# Interface substitutions in a minibinder against a Lactococcus DUF4649 protein

The starting design is a 93-residue minibinder that rests its second and third helices against a DUF4649 domain-containing protein from Lactococcus. The target sequence may represent one domain of that protein.

Target sequence: MKITFKTLDGRTLNKEFIDANDFIRQQNLEIPAIDDSAKVVEVLIDEKSYDFTGNIADLYFKLNK

Starting design: SLIEEALRLIEELAEAVKRGEVDEFERVFRKLRKRLMQLIVAIQKMGKDASELIKLFNQIEAYYNEQTYEGRIKVIEISRKLVALVERLLREN

Predicted complex (target, then binder):
């Protein structure tokens, strides 16, 4: 799983996770892997585009169901 | 309970703002954020509509990121609203 996101200061970064469960686990930490307020630019799951619009918190709630 | 823990943390935020203790506010807010996220996930797993809870959560984060006294007051106010909405949703079937 690869997430491309835009920080509050406007930088575009990416982070890779083993899978969606790994992302959820790292966001559950007291200091999460990605700031919840960062805007999602692109999500790849198994190298395929996952259609999503919103911030990292929105993605977390969509995937944590 | 998660609700009791969230309410206790909100009161700790209110005390930190009253005393002007910004570092204490930020430390407590990190804990509160996790409890609010857990409450929202719990509502989602019950099959209930969490869309308004998520809107409130995003407002809380936006006000927190202002890093102002007024923003911190809004964080406390909206966190109380979010917990009250969770309580209402848990009573409804």
């Amino acid at each position: 799983m690869k997430i491309t996101f835009k920080t509050l200061d406007g930088r575009t970064l990416n982070k890779e996770f083993i899978d969606a469960n790994d992302f959820i686990r790292q966001q559950n930490l007291e200091i999460p892997a990605i700031d919840d307020s960062a805007k999602v630019v692109e999500v790849l799951i198994d190298e395929k585009s996952y259609d999503f619009t919103g911030n990292i918190a929105d993605l977390y709630f969509k995937l944590n169901k | 309970s998660l609700i009791e823990e969230a309410l206790r943390l909100i009161e700790e935020l209110a005390e930190a703002v009253k005393r002007g203790e910004v570092d204490e506010f930020e430390r407590v807010f990190r804990k509160l954020r996790k409890r609010l996220m857990q409450l929202i996930v719990a509502i989602q797993k019950m099959g209930k509509d969490a869309s308004e809870l998520i809107k409130l959560f995003n407002q809380i984060e936006a006000y927190y990121n202002e890093q102002t006294y007024e923003g911190r007051i809004k964080v406390i106010e909206i966190s109380r609203k979010l917990v009250a909405l969770v309580e209402r949703l848990l009573r409804e079937n």

Binder residues M37, I40, V41, Q44, I54 and F57 gather around F61, an aromatic residue on a target helix. Nearby, binder N58 hydrogen-bonds to target N55 and D58. A second region involves the target's acidic loop residues: binder R30 forms a salt bridge with target E30, and binder R33 forms one with target D36, which also lies close to the negative charge of binder E61.

All structures and outcomes here are computed predictions rather than measurements. Each variant is made from, and compared with, the best design so far, and its substitutions are carried forward only where stated.

## 1. I54V and N58D

In the prediction, I54V with N58D renders the binder far less sticky toward the target. Binder I54 originally lies against target F61, while N58 hydrogen-bonds to target N55 and D58. The variant cannot be placed reliably. Valine may cover the ring less well, and aspartate may repel target D58, but the two effects cannot be separated.

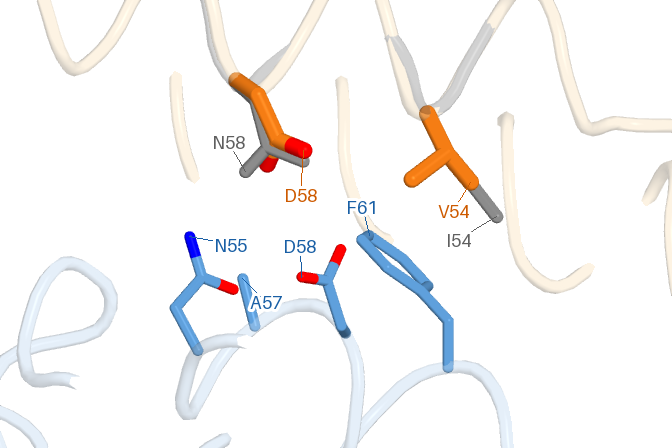
N58D and I54V overlaid on the earlier pose, with old side chains gray, new ones orange, and target N55, A57, D58 and F61 blue. Only one of the repeated predictions is pictured each time, with dashes for its possible hydrogen bonds; the text counts only contacts that most of the models share.

## 2. R27K and R33K

Consider R27K with R33K, which tends to improve predicted binding. Binder position 27 has no persistent contact before or after, and K33 preserves the salt bridge to target D36. The gains lie elsewhere: binder K34 now hydrogen-bonds to the backbone of target Q27 and L29, and binder E61 rests against target D36. The pair may help neighbouring side chains settle, though neither substitution can be credited alone. Both are carried forward.

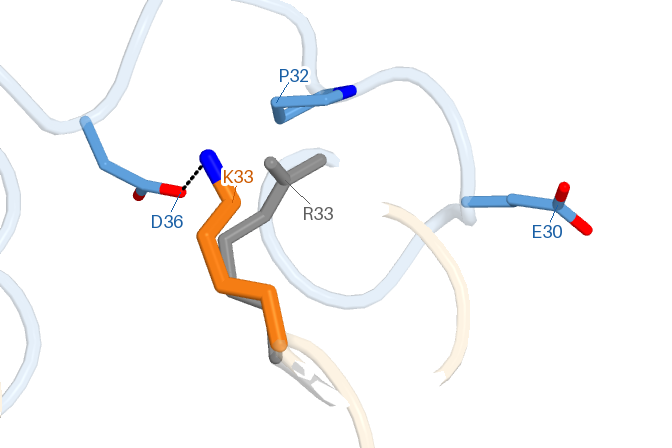
R33K beside target E30, P32 and D36.

## 3. K34V

With K34V in place, the target is predicted to be engaged far worse than by the best design so far. The lysine donates hydrogen bonds to the backbone of target Q27 and L29 and lies against L29 and E30. Valine's side chain cannot donate such bonds, and no dependable binding arrangement emerges. Leaving that backbone without a partner is a plausible cause.

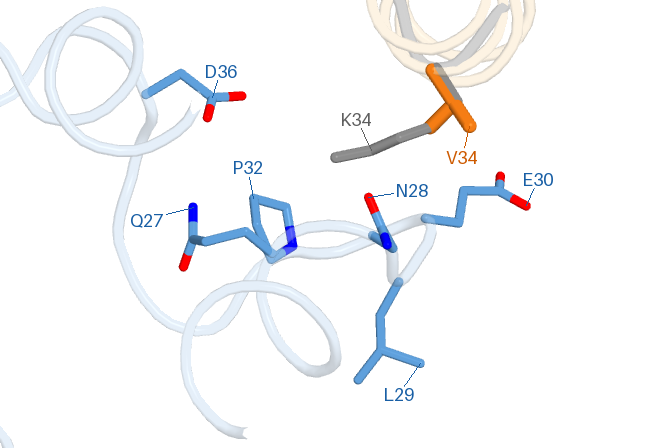
K34V overlaid on the earlier pose, near target Q27, L29 and E30.

## 4. E61D

For E61D, binding is expected to fall sharply. Despite sharing the charge of target D36, binder E61 fits against D36 and S37 and hydrogen-bonds to the S37 backbone. The variant's placement is uncertain. Aspartate is one methylene shorter, so it probably keeps the repulsion while losing the reach needed for those compensating contacts.

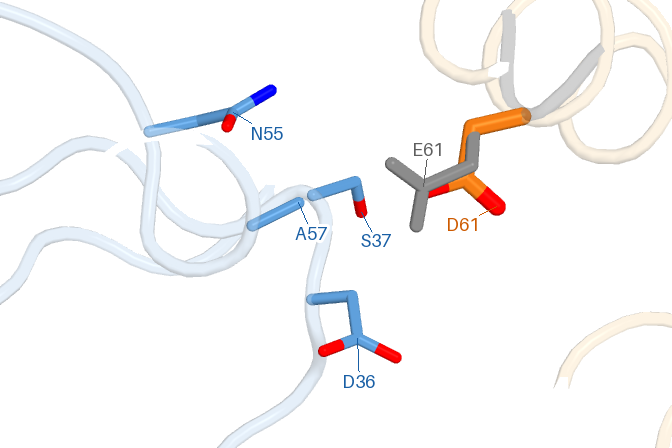
E61D overlaid on the earlier pose, near target D36, S37, N55 and A57.

## 5. I40T

I40T leaves the design about as good a binder in the model. Both isoleucine and threonine touch target F61. Threonine is smaller and more polar, but its similar branching and its methyl group apparently suffice for this contact. The best design so far keeps I40.

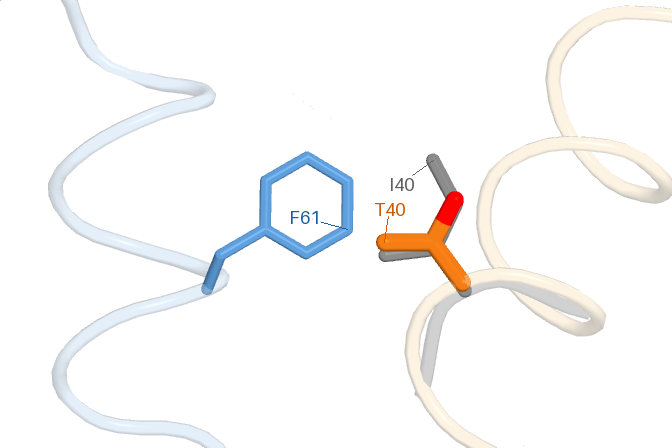
I40T beside target F61.

## 6. E61K

As modelled, E61K makes the binder much less sticky toward the target. A positive charge might seem a natural partner for target D36, yet no reliable complex is predicted. The substitution removes the glutamate that contacts target D36 and S37, and may crowd positive charge near binder K33, which already pairs with D36. Charge pairing alone is a poor guide here.

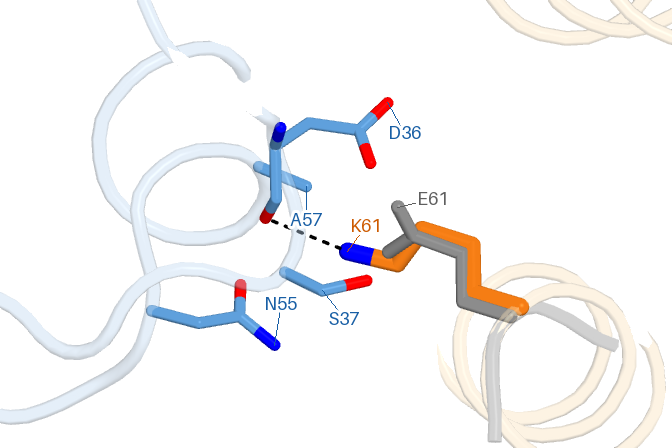
E61K near target D36, S37, N55 and A57.

## 7. K33R and E61D

Consider K33R with E61D, which greatly worsens computed binding. Binder R33 keeps the salt bridge to target D36. Binder D61 stays near that same negative charge but loses glutamate's close fit and its hydrogen bond to target S37. Binder K34 also releases the backbone of target Q27 and L29, and binder M37 loses contact with target F61. Since E61D is damaging alone, the result need not count against arginine.

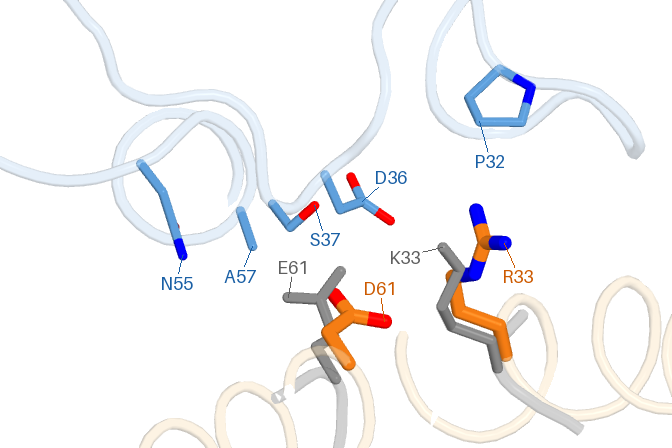
E61D and K33R near target P32, D36 and S37.

## 8. V41I and I54D

With V41I and I54D in place, modelled engagement is far poorer than for the best design so far. Binder V41 normally nestles against target Y60, F61 and N64, and binder I54 against target F61. The variant has no trustworthy placement. Putting a charged aspartate beside the aromatic ring is a likely cost, although the bulkier isoleucine could also crowd its site.

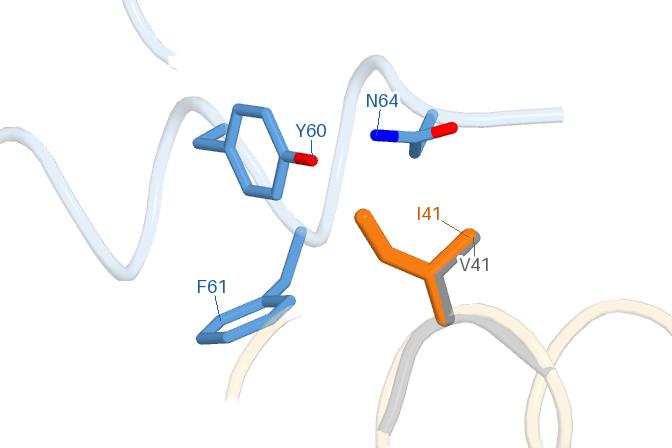
V41I overlaid on the earlier pose, near target Y60, F61 and N64.

## 9. K33F and K45Q

For K33F with K45Q, the model expects a steep drop in binding. Phenylalanine cannot reproduce the salt bridge from binder K33 to target D36, and glutamine replaces a lysine that leans on target K65. The lost charge pair is the more obvious explanation, but the new contacts are unresolved and neither change is tested alone.

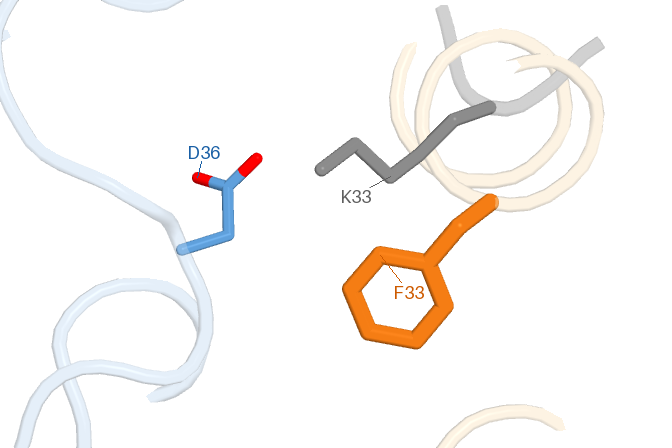
K33F beside target D36.

## 10. R30I

R30I leaves the design a weaker predicted binder. Isoleucine still touches target E30, but cannot form arginine's salt bridge with it. Binder K34 also loses its close fit against target L29, and binder E61 its hydrogen bond to the target S37 backbone. A nonpolar contact seems an inadequate replacement for a positive charge beside this acidic loop.

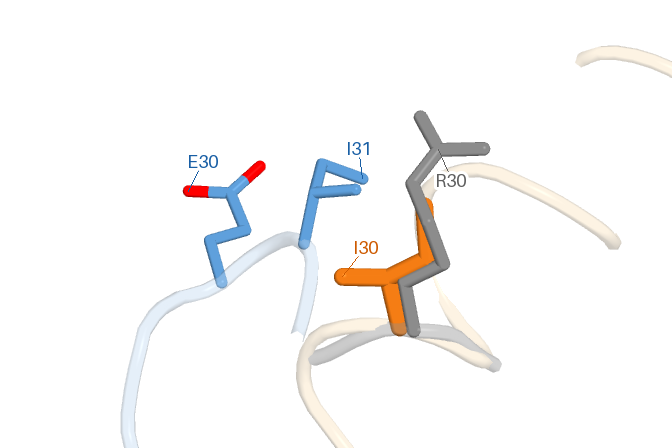
R30I beside target E30 and I31.

## 11. K34R and N58F

In the calculation, K34R with N58F renders the binder far less sticky. Both original residues make hydrogen bonds: binder K34 to the backbone of target Q27 and L29, and binder N58 to target N55 and D58. No convincing bound arrangement is found. Arginine can still donate bonds, though with different geometry, whereas phenylalanine brings nonpolar bulk to a polar site. Either could contribute.

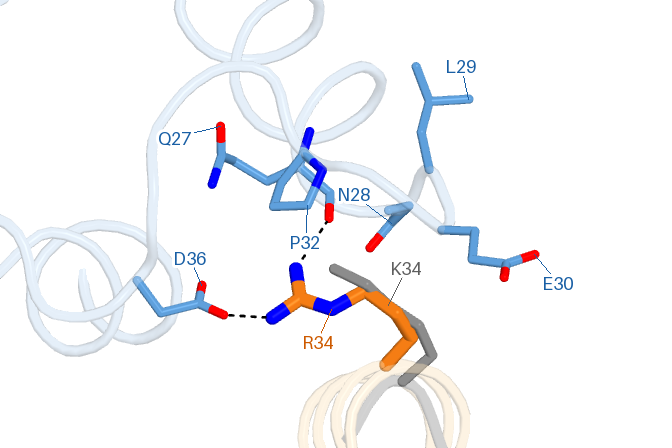
K34R near target Q27, L29 and E30.

## 12. K27R and E61K

Consider K27R with E61K, which strongly worsens predicted binding. K27R restores a starting residue at a position with no lasting target contact, while E61K again replaces the glutamate facing target D36 and S37. As in variant 6, the binder cannot be placed with confidence, so E61K is probably enough to explain the loss.

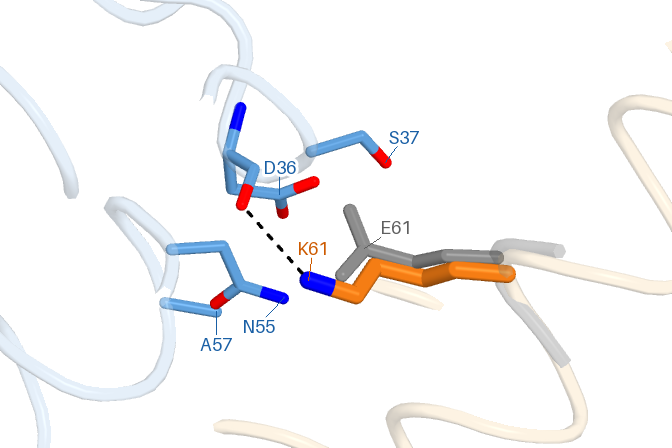
E61K with target D36, S37, N55 and A57.

## 13. E61L

With E61L in place, the target is predicted to be engaged far better than by the best design so far. Leucine lies against target D36 without bringing a second negative charge, and this apparently outweighs losing the hydrogen bond to target S37. Taken with the aspartate and lysine results, this suggests a preference for an uncharged side chain large enough to fill the space. E61L is carried forward.

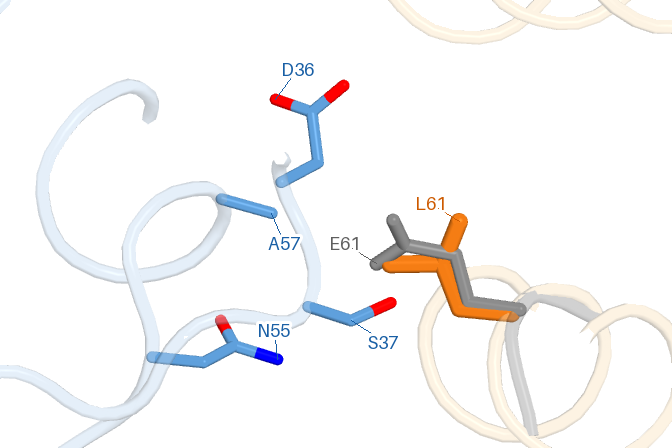
E61L near target D36, S37, N55 and A57.

## 14. K33R and K34V

For K33R with K34V, binding is expected to rise. Binder R33 keeps the salt bridge to target D36, adds contact with target P32, and takes over the hydrogen bonds to the target Q27 and L29 backbone from binder K34. Binder V34 maintains contact with target E30.

K34V alone is strongly unfavorable in variant 3, so the backbone seems to need a donor, which either position can supply. Arginine's long, forked side chain can serve several partners at once. Binder L61 is also present now and may help. Both substitutions are carried forward.

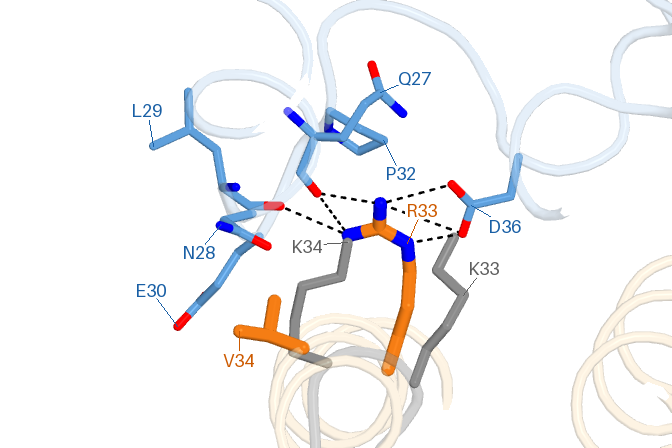
K34V and K33R near target Q27, L29, E30, P32 and D36.

## 15. R33N and I40S

R33N with I40S leaves a much weaker binder in the prediction. Asparagine lacks the charge and length with which binder R33 links target D36 to the Q27 and L29 backbone. Serine offers target F61 less nonpolar surface than isoleucine or the tolerated threonine. Both losses may matter, but there is no reliable structure in which to examine them.

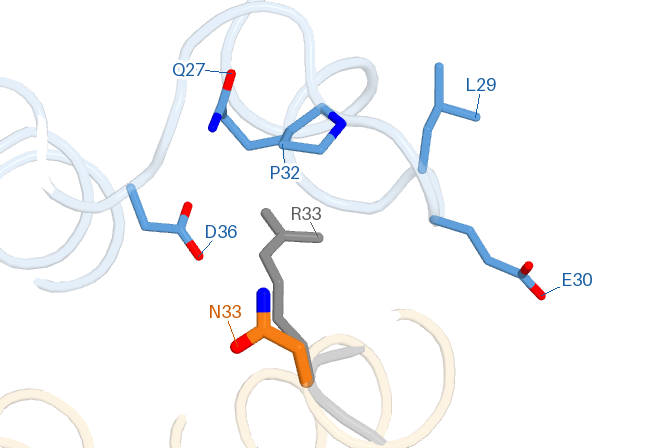
R33N overlaid on the earlier pose, near target Q27, L29, P32 and D36.

## 16. L61M

As computed, L61M renders the binder about as sticky as before. Methionine only grazes target D36 and S37. Binder F57 gains contact with target D36, while binder R33 fits less closely against it. These shifts may offset one another, and the result is consistent with a preference for an uncharged, hydrophobic residue here. The best design so far keeps L61.

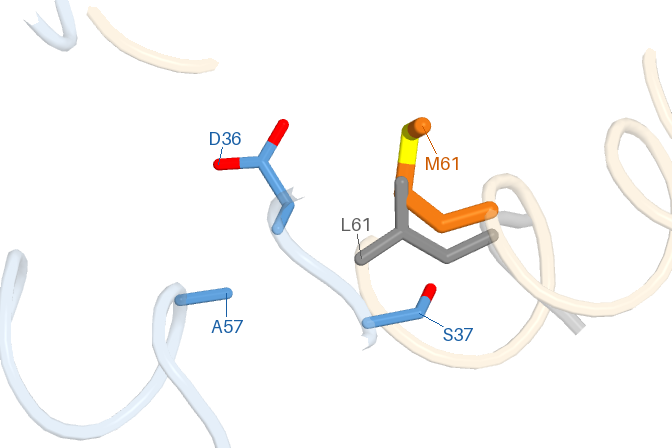
L61M near target D36, S37 and A57.

## 17. K31N and R33Y

Consider K31N with R33Y, which severely worsens modelled binding. Binder K31 only brushes target E30, whereas binder R33 engages target Q27, L29, P32 and D36. The variant's position on the target is unresolved. Tyrosine cannot supply arginine's charge or its several donor groups, making R33Y the likelier cause, though it is not isolated.

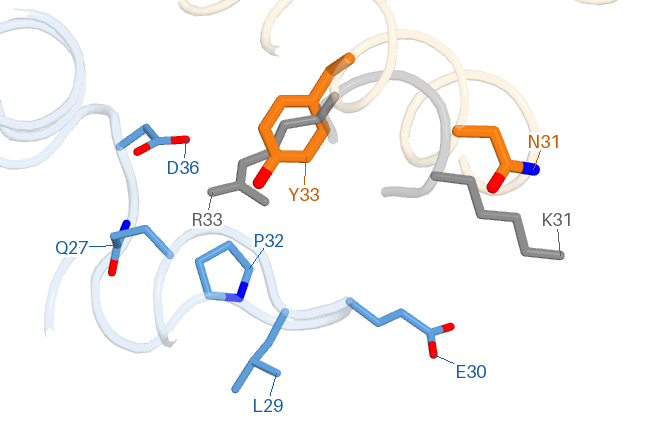
R33Y and K31N near target Q27, L29, E30, P32 and D36.

## 18. R30Q and Q44E

With R30Q and Q44E in place, predicted engagement is far worse than for the best design so far. Binder R30 rests against target E30, but glutamine only skims E30 and P32. Binder Q44 contacts target F61 and hydrogen-bonds to its backbone, whereas glutamate, lacking the amide donor, lies against target K65 instead. Binder R33 and V34 also lose their close fit with target D36 and E30, respectively. Both regions of the interface appear to loosen, and each substitution's share is unknown.

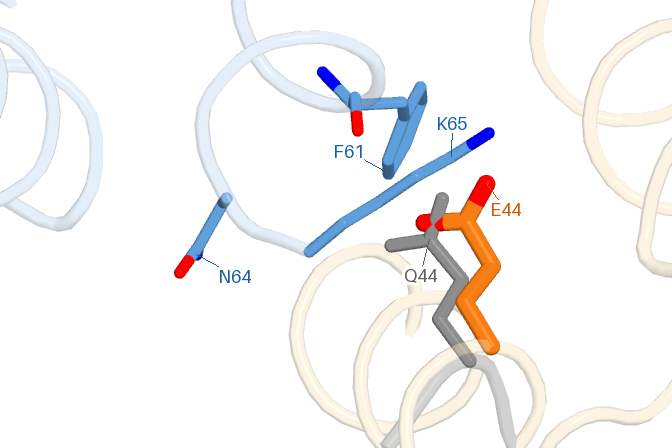
Q44E near target F61, N64 and K65.

## What the target wants from a binder

The best design overall is variant 14, which has a confidently modelled interface and is predicted to bind far better than the start. Its net substitutions are R27K, K34V and E61L, since position 33 has returned to arginine.

Final design: SLIEEALRLIEELAEAVKRGEVDEFEKVFRKLRVRLMQLIVAIQKMGKDASELIKLFNQILAYYNEQTYEGRIKVIEISRKLVALVERLLREN

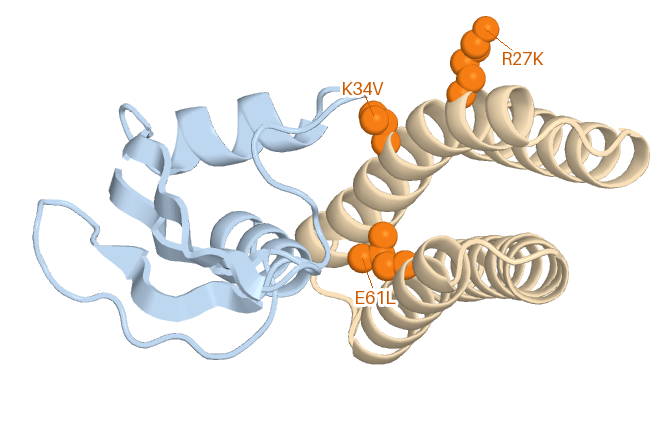
The final complex, with the target pale blue, the binder pale orange, and side chains that differ from the start as orange spheres.

At the target's acidic loops, the predictions favor long, positively charged side chains at binder positions 30 and 33, facing target E30 and D36. They also favor a hydrogen-bond donor for the backbone of target Q27 and L29, supplied by binder K34 or R33. Valine at binder position 34 is favored only in the design where R33 fills that role. Binder position 61 prefers leucine or methionine despite facing an aspartate: glutamate fares much worse, and aspartate and lysine worse still.

Around target F61, the predictions favor retaining the hydrophobic group of binder M37, I40, V41, I54 and F57, with threonine tolerated at position 40. The best design also keeps three amide side chains that make hydrogen bonds: binder Q44 to the target F61 backbone, binder N58 to target N55 and D58, and binder N65 to target S37. Binder M37, F57 and N65 are never varied, so their roles rest on modelled contacts alone.

The predictions argue against removing the positive charge at binder positions 30 and 33, or introducing acidic residues at 44, 54 and 58, although most of this evidence comes from paired substitutions.